Biochemist: The target is a plasmid stabilization protein from Pasteurellaceae: MAKPWVVTDKARKNIAKILDDVVEYTSHTETGIRLYNELVEKFNLIGMLPKCGKLRADQMGTREVFARSYRIVYQEFDDHIKILTVIHSRQFYPPRVKR

The starting binder is a nanobody: QVQLVESGGGVVQAGGSLRLSCAASGSLSGRYILAWYRQAPGNVRRLVAAITSGYGITNYEDSVRGRFTISRDNAENTVSLQMNSLKPEDTAIYYCNVFRFPLIPGAENNSWGQGTQVTVSS

Computed backbone of the complex, before any changes:
Amino acid sequence: MAKPWVVTDKARKNIAKILDDVVEYTSHTETGIRLYNELVEKFNLIGMLPKCGKLRADQMGTREVFARSYRIVYQEFDDHIKILTVIHSRQFYPPRVKR
Amino acid sequence: QVQLVESGGGVVQAGGSLRLSCAASGSLSGRYILAWYRQAPGNVRRLVAAITSGYGITNYEDSVRGRFTISRDNAENTVSLQMNSLKPEDTAIYYCNVFRFPLIPGAENNSWGQGTQVTVSS
């Protein structure tokens, strides 16, 4: 069975801004709906295949996948997936915890 | 979980006006898009007008731009469609819709009303 996913407060705010920006930029509500559906499909995929994302060398225990040009950073737990951040791929995701 | 009830449909002469209303029962919070769709016989359901919950960004089908106005009342959880300069081509069943953006697996994101008939006679 797929693991349920939850989003952090940070990821929620990320997604909200991304959706608002695409609707405002295009003046078409449909673009927001399509992007939202693509993000959720990716979250569902992560729940089914938690190890599908590439491990991040700079933040232990986290992985990333992409939906369009958006980077989704997540962490797998025994009973769920936590979506930590969703950012445009040209934005730097700060790195390094430590070796 | 959100129930939508449309009202205001009917028969009107070409050039006339109608105002559709849609009341949402249940909880609406966060981000959502309220919309009117229409479906003429033998055709697919198409977007007529939409308005966002935040800044109230609107968009309209080209054929109704300038004639129809979508508006919402946050206090009463209603969305309205003022339809002016009606044409026979506007004849259709009009459906109220809300699209929510739940960040919960498996949550329902669309709710539809049962529709209200608008008939524009020449």

How does it sit?

Structural biologist: All structures and outcomes here are computed, with no measurements behind them. Numbering runs sequentially along each chain, without an antibody scheme.

In CDR1, Arg31 forms a salt bridge with target Asp20. CDR2 meets target Val23, Glu24 and Thr29. CDR3 lays Phe99, Phe101, Leu103 and Pro105 across a largely hydrophobic surface that includes target Trp5, Val7, Ile15, Leu19, Ile33 and Tyr36. Each step mutates the parent, meaning the best design so far.

Biochemist: I need a binder at least as good as the parent. Does L103G+I104E clear that bar?

Structural biologist: Leu103 rests against target Val7, Arg12 and Ile15, while Ile104 grazes target Trp5. The variant is predicted to fall far short, with no reliable pose. Stripping away leucine's side chain could be responsible, but so could the added charge.

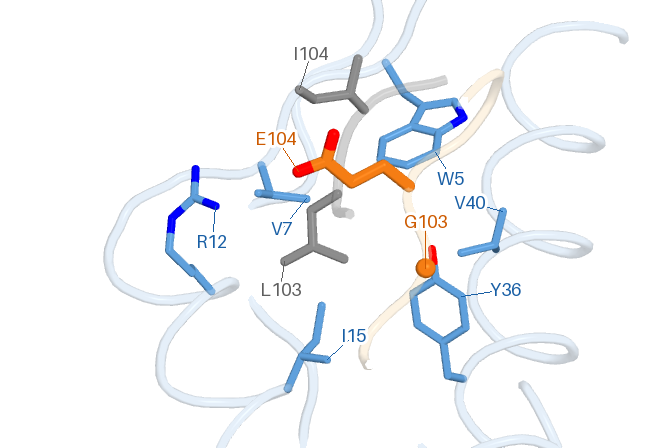
L103G+I104E is overlaid on the parent's pose, with old side chains gray, new ones orange and target residues, including Trp5, Val7, Arg12 and Ile15, blue. Dashes in these pictures mark polar contacts in a single prediction; a bond that most other predictions lack is treated as absent in the text.

Biochemist: Is F99L predicted to bind more strongly?

Structural biologist: Phe99 lies against target Ile33 and Tyr36. Predicted binding is far weaker, and no dependable pose emerges. Leucine is still hydrophobic, so the ring's size and shape probably matter.

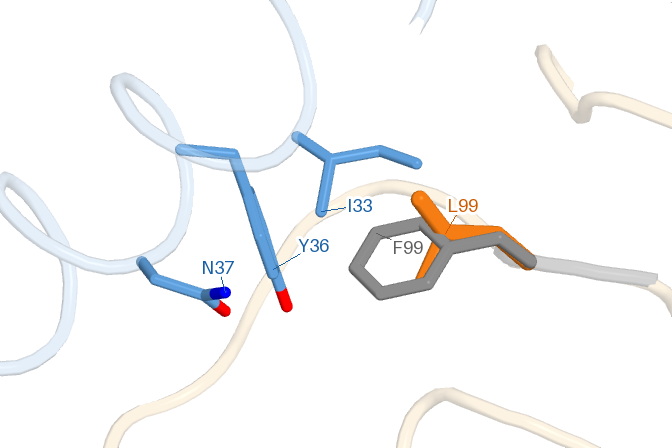
F99L is overlaid on the parent's pose beside target Ile33, Tyr36 and Asn37.

Biochemist: Is I33V+I104L likely to make the binder stickier?

Structural biologist: Binder Ile33 contacts target Thr29 and Ile33, and binder Ile104 skims target Trp5. It is predicted to be much less sticky and cannot be placed with confidence. The contacts don't explain such a loss from two conservative mutations.

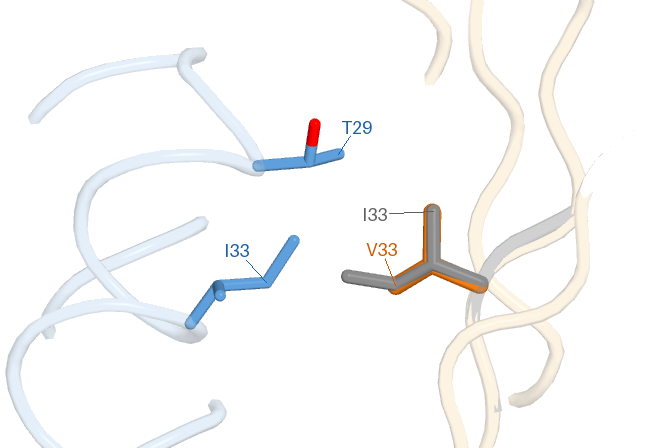
I33V is overlaid on the parent's pose beside target Thr29 and Ile33.

Biochemist: Does P105K leave the target bound more firmly?

Structural biologist: Pro105 sits against target Trp5. The modelled hold is far less firm, without a trustworthy pose. Proline may both shape the loop and fit the indole ring in a way flexible lysine cannot.

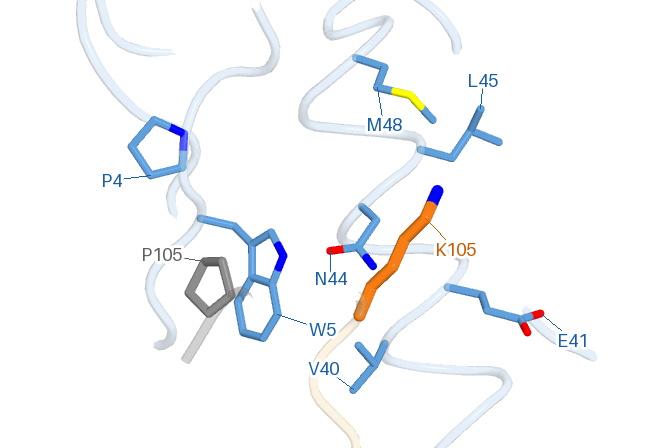
P105K is overlaid on the parent's pose near target Pro4, Trp5 and Val40.

Biochemist: Does F101M at least match the parent?

Structural biologist: Phe101 touches target Leu19, Ile33 and Tyr36. The prediction falls well short, giving no convincing placement. Methionine probably cannot fill that space as a broad, rigid ring does.

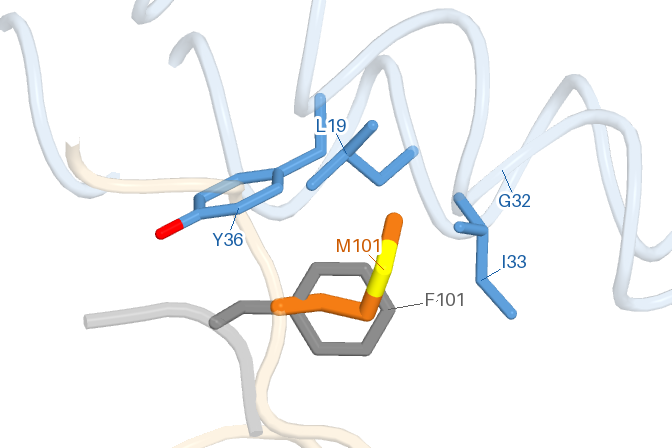
F101M is overlaid on the parent's pose among target Leu19, Gly32, Ile33 and Tyr36.

Biochemist: Is Y55R+I104R predicted to bind more strongly?

Structural biologist: Tyr55 has no consistent contact, and Ile104 only brushes target Trp5. Yes, predicted binding is stronger, and this becomes the parent. Arg55 forms a salt bridge with target Glu24, while Arg104 stays peripheral. Binder Arg31 and Asn59 also gain contacts with target Leu19 and His28, respectively. The charge pairing is a plausible cause, though the mutations come together.

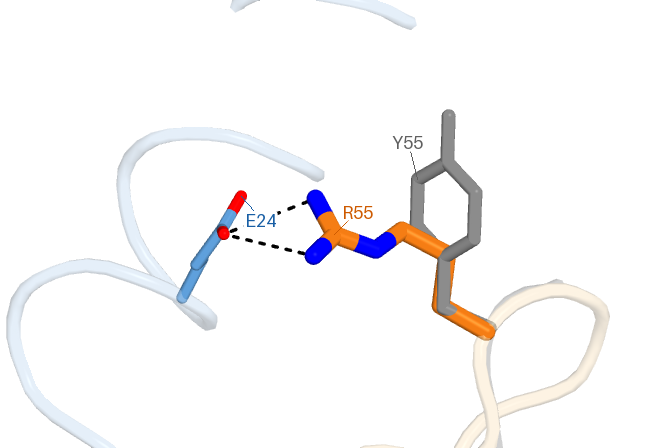
Y55R is shown with target Glu24.

Biochemist: Is I57H+L103Q likely to be stickier?

Structural biologist: Ile57 leans on target Glu24, and Leu103 on target Val7, Arg12 and Ile15. It is expected to be far less sticky, with no reliable pose. Both mutations make nonpolar contact residues polar, and either could be responsible.

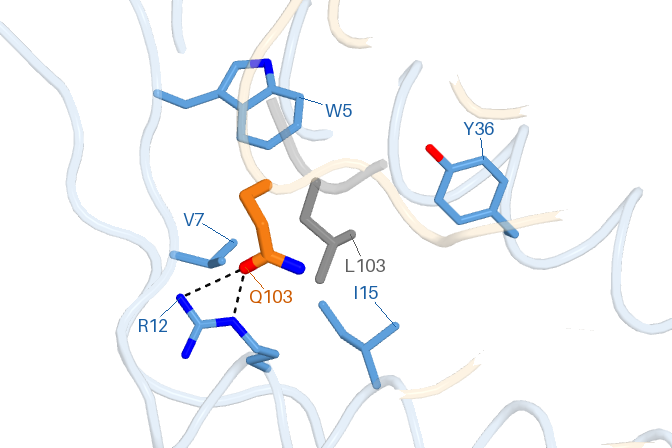
L103Q is shown with target Trp5, Val7, Arg12, Ile15 and Tyr36.

Biochemist: Does R55D hold the target more firmly?

Structural biologist: Arg55 pairs with target Glu24. The predicted hold is much weaker and the placement uncertain. Aspartate presumably turns that attraction into repulsion.

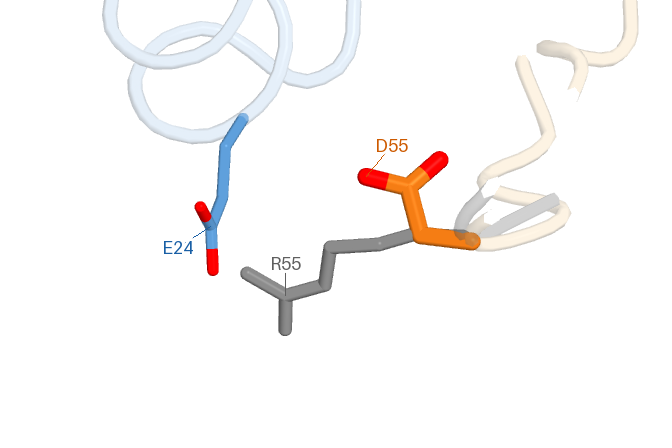
R55D is overlaid on the parent's pose near target Glu24.

Biochemist: Does I33V alone meet the parent's standard?

Structural biologist: Binder Ile33 contacts target Thr29 and Ile33. Yes, it roughly matches in the prediction, though it is not carried forward. Valine keeps only the Thr29 contact, so the other seems dispensable here. The earlier loss with I33V+I104L may reflect I104L, the combination or the different parent.

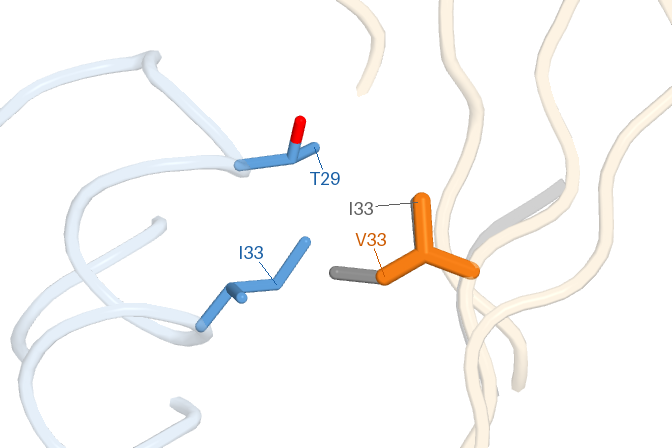
I33V is shown with target Thr29 and Ile33.

Biochemist: Is N59Q+L103G predicted to bind more strongly?

Structural biologist: In this parent, Asn59 lies against target Ser27 and His28, while Leu103 covers target Val7, Arg12 and Ile15. Predicted binding is far weaker. Gln59 keeps His28 and hydrogen-bonds to target Thr29, but Gly103 hardly reaches target Trp5 and Val7, and binder Arg55 sits near the target's like-charged Lys17. Lost leucine packing is the likeliest cause, although it is not isolated.

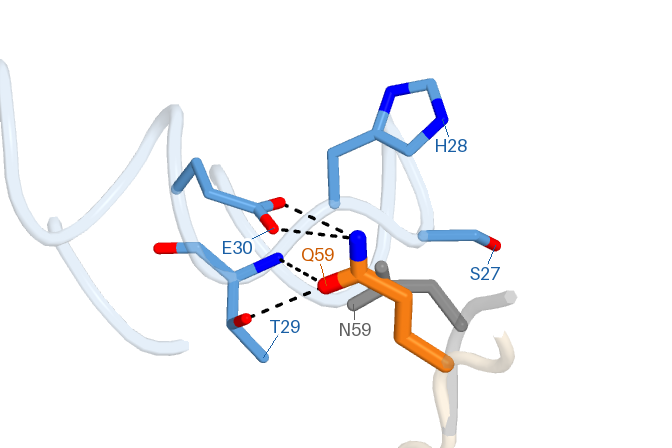
N59Q is shown with target Ser27, His28, Thr29 and Glu30.

Biochemist: Would R31W+I33V make it stickier?

Structural biologist: Arg31 touches target Ala16 and Leu19 and pairs with Asp20, while binder Ile33 meets target Thr29 and Ile33. No, it is predicted to be less sticky. Trp31 adds target Val23 but trades the salt bridge for a hydrogen bond, and Val33 keeps only Thr29. Despite gains elsewhere, binder Pro102 loses its backbone hydrogen bond to target Tyr36. Since I33V alone is about neutral, R31W is the probable cause, perhaps through lost charge or added bulk.

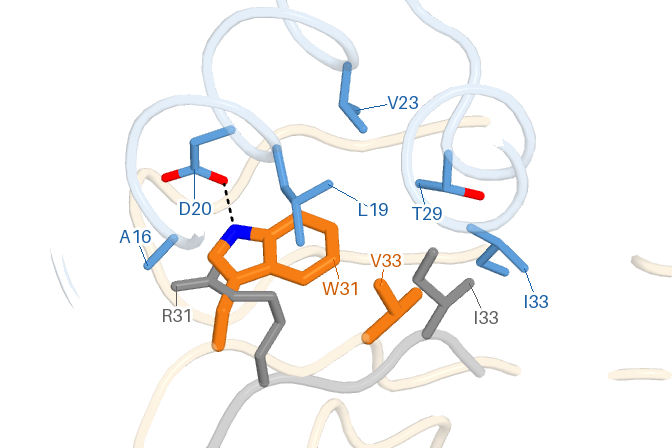
R31W+I33V is shown with target Ala16, Leu19, Asp20, Val23, Thr29 and Ile33.

Biochemist: I'm curious whether R55G gives a firmer hold.

Structural biologist: Arg55 supplies the salt bridge to target Glu24. The computed hold is far less firm. Glycine makes no lasting contact and the binder sits differently, suggesting that arginine helps anchor this pose.

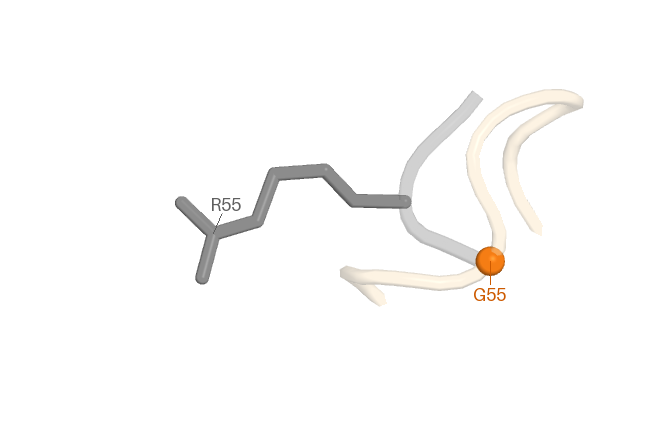
R55G is shown with the parent overlaid on the variant's pose and no target residue close enough to draw.

Biochemist: Is R104T at least as good as the parent?

Structural biologist: Arg104 just grazes target Trp5. Yes, the prediction is comparable, and the parent stays. Threonine grazes Trp5 too, which suggests the earlier paired gain owes more to Y55R.

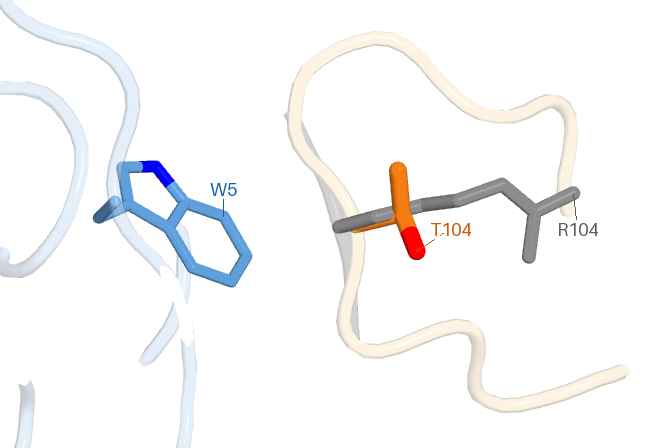
R104T is shown with target Trp5.

Biochemist: Should R55A+I57L bind more strongly?

Structural biologist: Both old residues meet target Glu24, Arg55 by charge and Ile57 by packing. Modelled binding is far weaker. The pose changes, and neither new residue keeps a consistent contact. That fits the need for the salt bridge, although I57L may contribute.

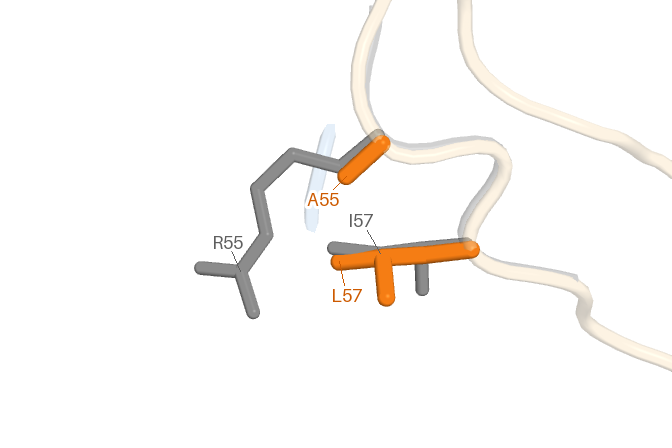
R55A+I57L is shown with the parent overlaid on the variant's pose and no target residue close enough to draw.

Biochemist: Is A50S+N59L likely to be stickier?

Structural biologist: Ala50 touches target Thr29, and Asn59 target Ser27 and His28. No, it is expected to be less sticky. Ser50 hydrogen-bonds to Thr29 and Leu59 contacts all three, but binder Arg31 loses target Leu19, the two Ile33 residues part, and binder Arg55 nears target Lys17. Those shifts may outweigh the local gains, and neither mutation can be singled out.

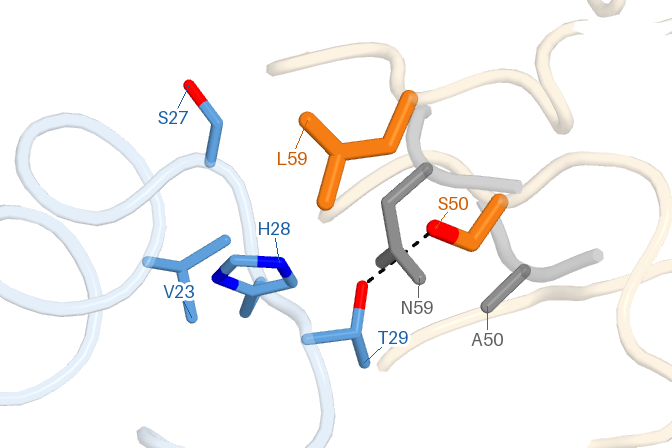
A50S+N59L is shown with target Val23, Ser27, His28 and Thr29.

Biochemist: Does I33T+T58N leave the target bound more firmly?

Structural biologist: Binder Ile33 rests on target Thr29 and Ile33, while binder Thr58 scarcely meets target Ser27. The predicted hold is far weaker, with no dependable pose. Position 33 accepts similarly sized valine, so threonine's polarity may be the trouble, but T58N could matter too.

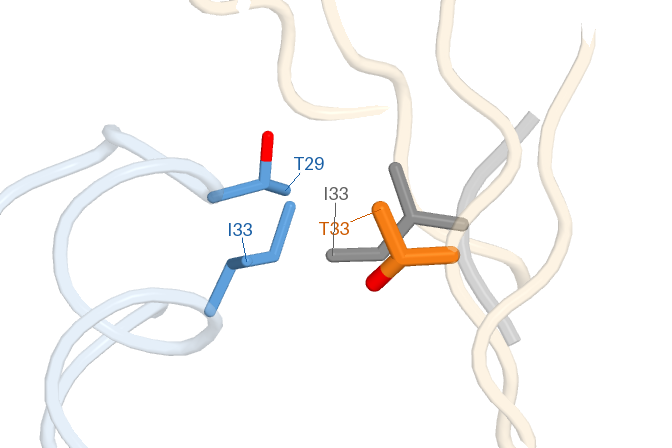
I33T is overlaid on the parent's pose beside target Thr29 and Ile33.

Biochemist: Does T52N clear the parent's bar?

Structural biologist: Thr52 lightly touches target Val23 and Thr29. Yes, the variant is predicted to surpass the parent and replaces it. Asn52 touches the same residues just as lightly, while binder Ile57 gains target Ser27 and binder Arg31 loses target Leu19. These contacts don't explain the improvement.

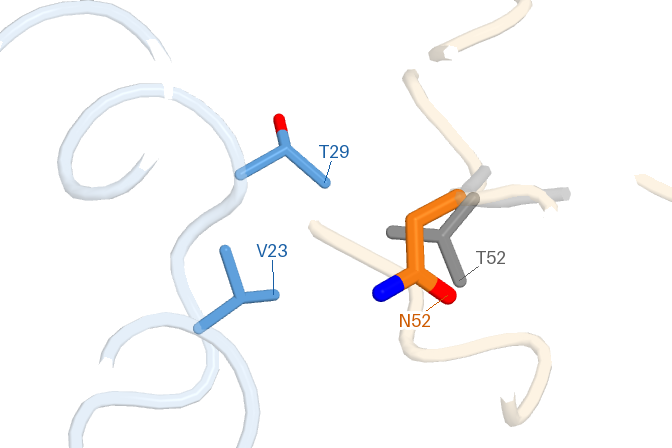
T52N is shown with target Val23 and Thr29.

Biochemist: Is P102R predicted to bind more strongly?

Structural biologist: Pro102 hydrogen-bonds through its backbone to target Tyr36. Yes, predicted binding is far stronger, and the mutation is kept. Arg102 retains that bond. Binder Arg55, Phe101 and Asn109 gain contacts with target Asp21, Gly32 and Tyr36, respectively, while binder Ile57 loses target Ser27. The gains lie elsewhere, so removing proline may let CDR3 settle more closely.

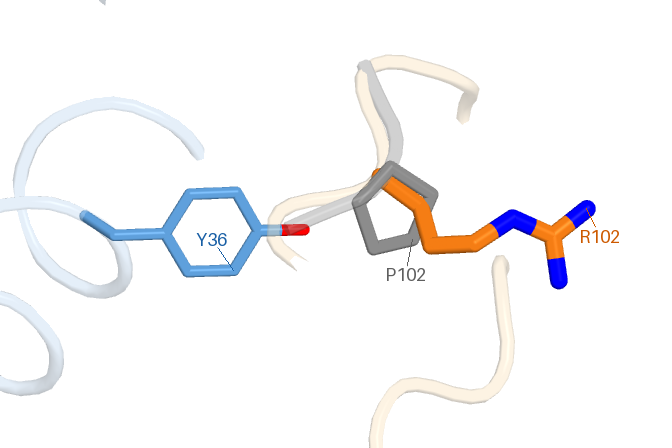
P102R is shown with target Tyr36.

Biochemist: Which design comes out best overall?

Structural biologist: The one carrying T52N+Y55R+P102R+I104R, which has a confidently modelled interface and is predicted to be far better than the start: QVQLVESGGGVVQAGGSLRLSCAASGSLSGRYILAWYRQAPGNVRRLVAAINSGRGITNYEDSVRGRFTISRDNAENTVSLQMNSLKPEDTAIYYCNVFRFRLRPGAENNSWGQGTQVTVSS

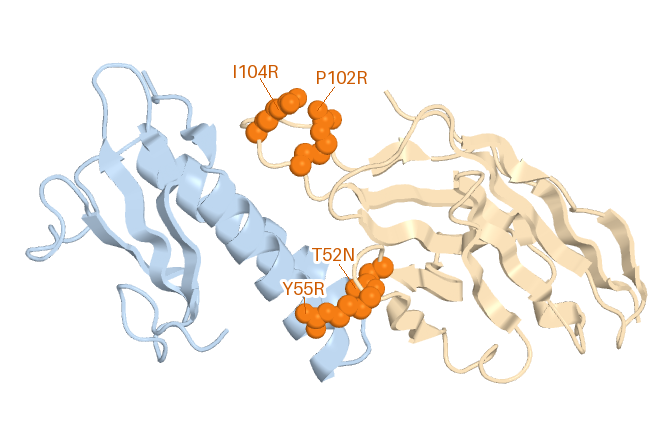
The final complex shows the target in pale blue and the binder in pale orange, with side chains that differ from the start as orange spheres.

Biochemist: What does this target want from a binder?

Structural biologist: The predictions favor a hydrophobic CDR3 face: aromatic Phe99 and Phe101 against target Ile33 and Tyr36, Leu103 against target Val7, Arg12 and Ile15, and Pro105 against target Pro4 and Trp5. They also favor positive charge facing the target's acidic helix, with Arg31 pairing with target Asp20 and Arg55 with target Asp21 and Glu24.

Around target Thr29, they support binder Ala50, hydrogen-bonding Asn59, and isoleucine or valine at 33. Binder Asn52 and especially Arg102 help, apparently indirectly, while 104 accepts arginine or threonine.

They disfavor replacing either phenylalanine or Pro105, and removing or reversing the charge at 55. Variants that put tryptophan at 31, or glycine or glutamine at 103, also fare worse, though always alongside another mutation.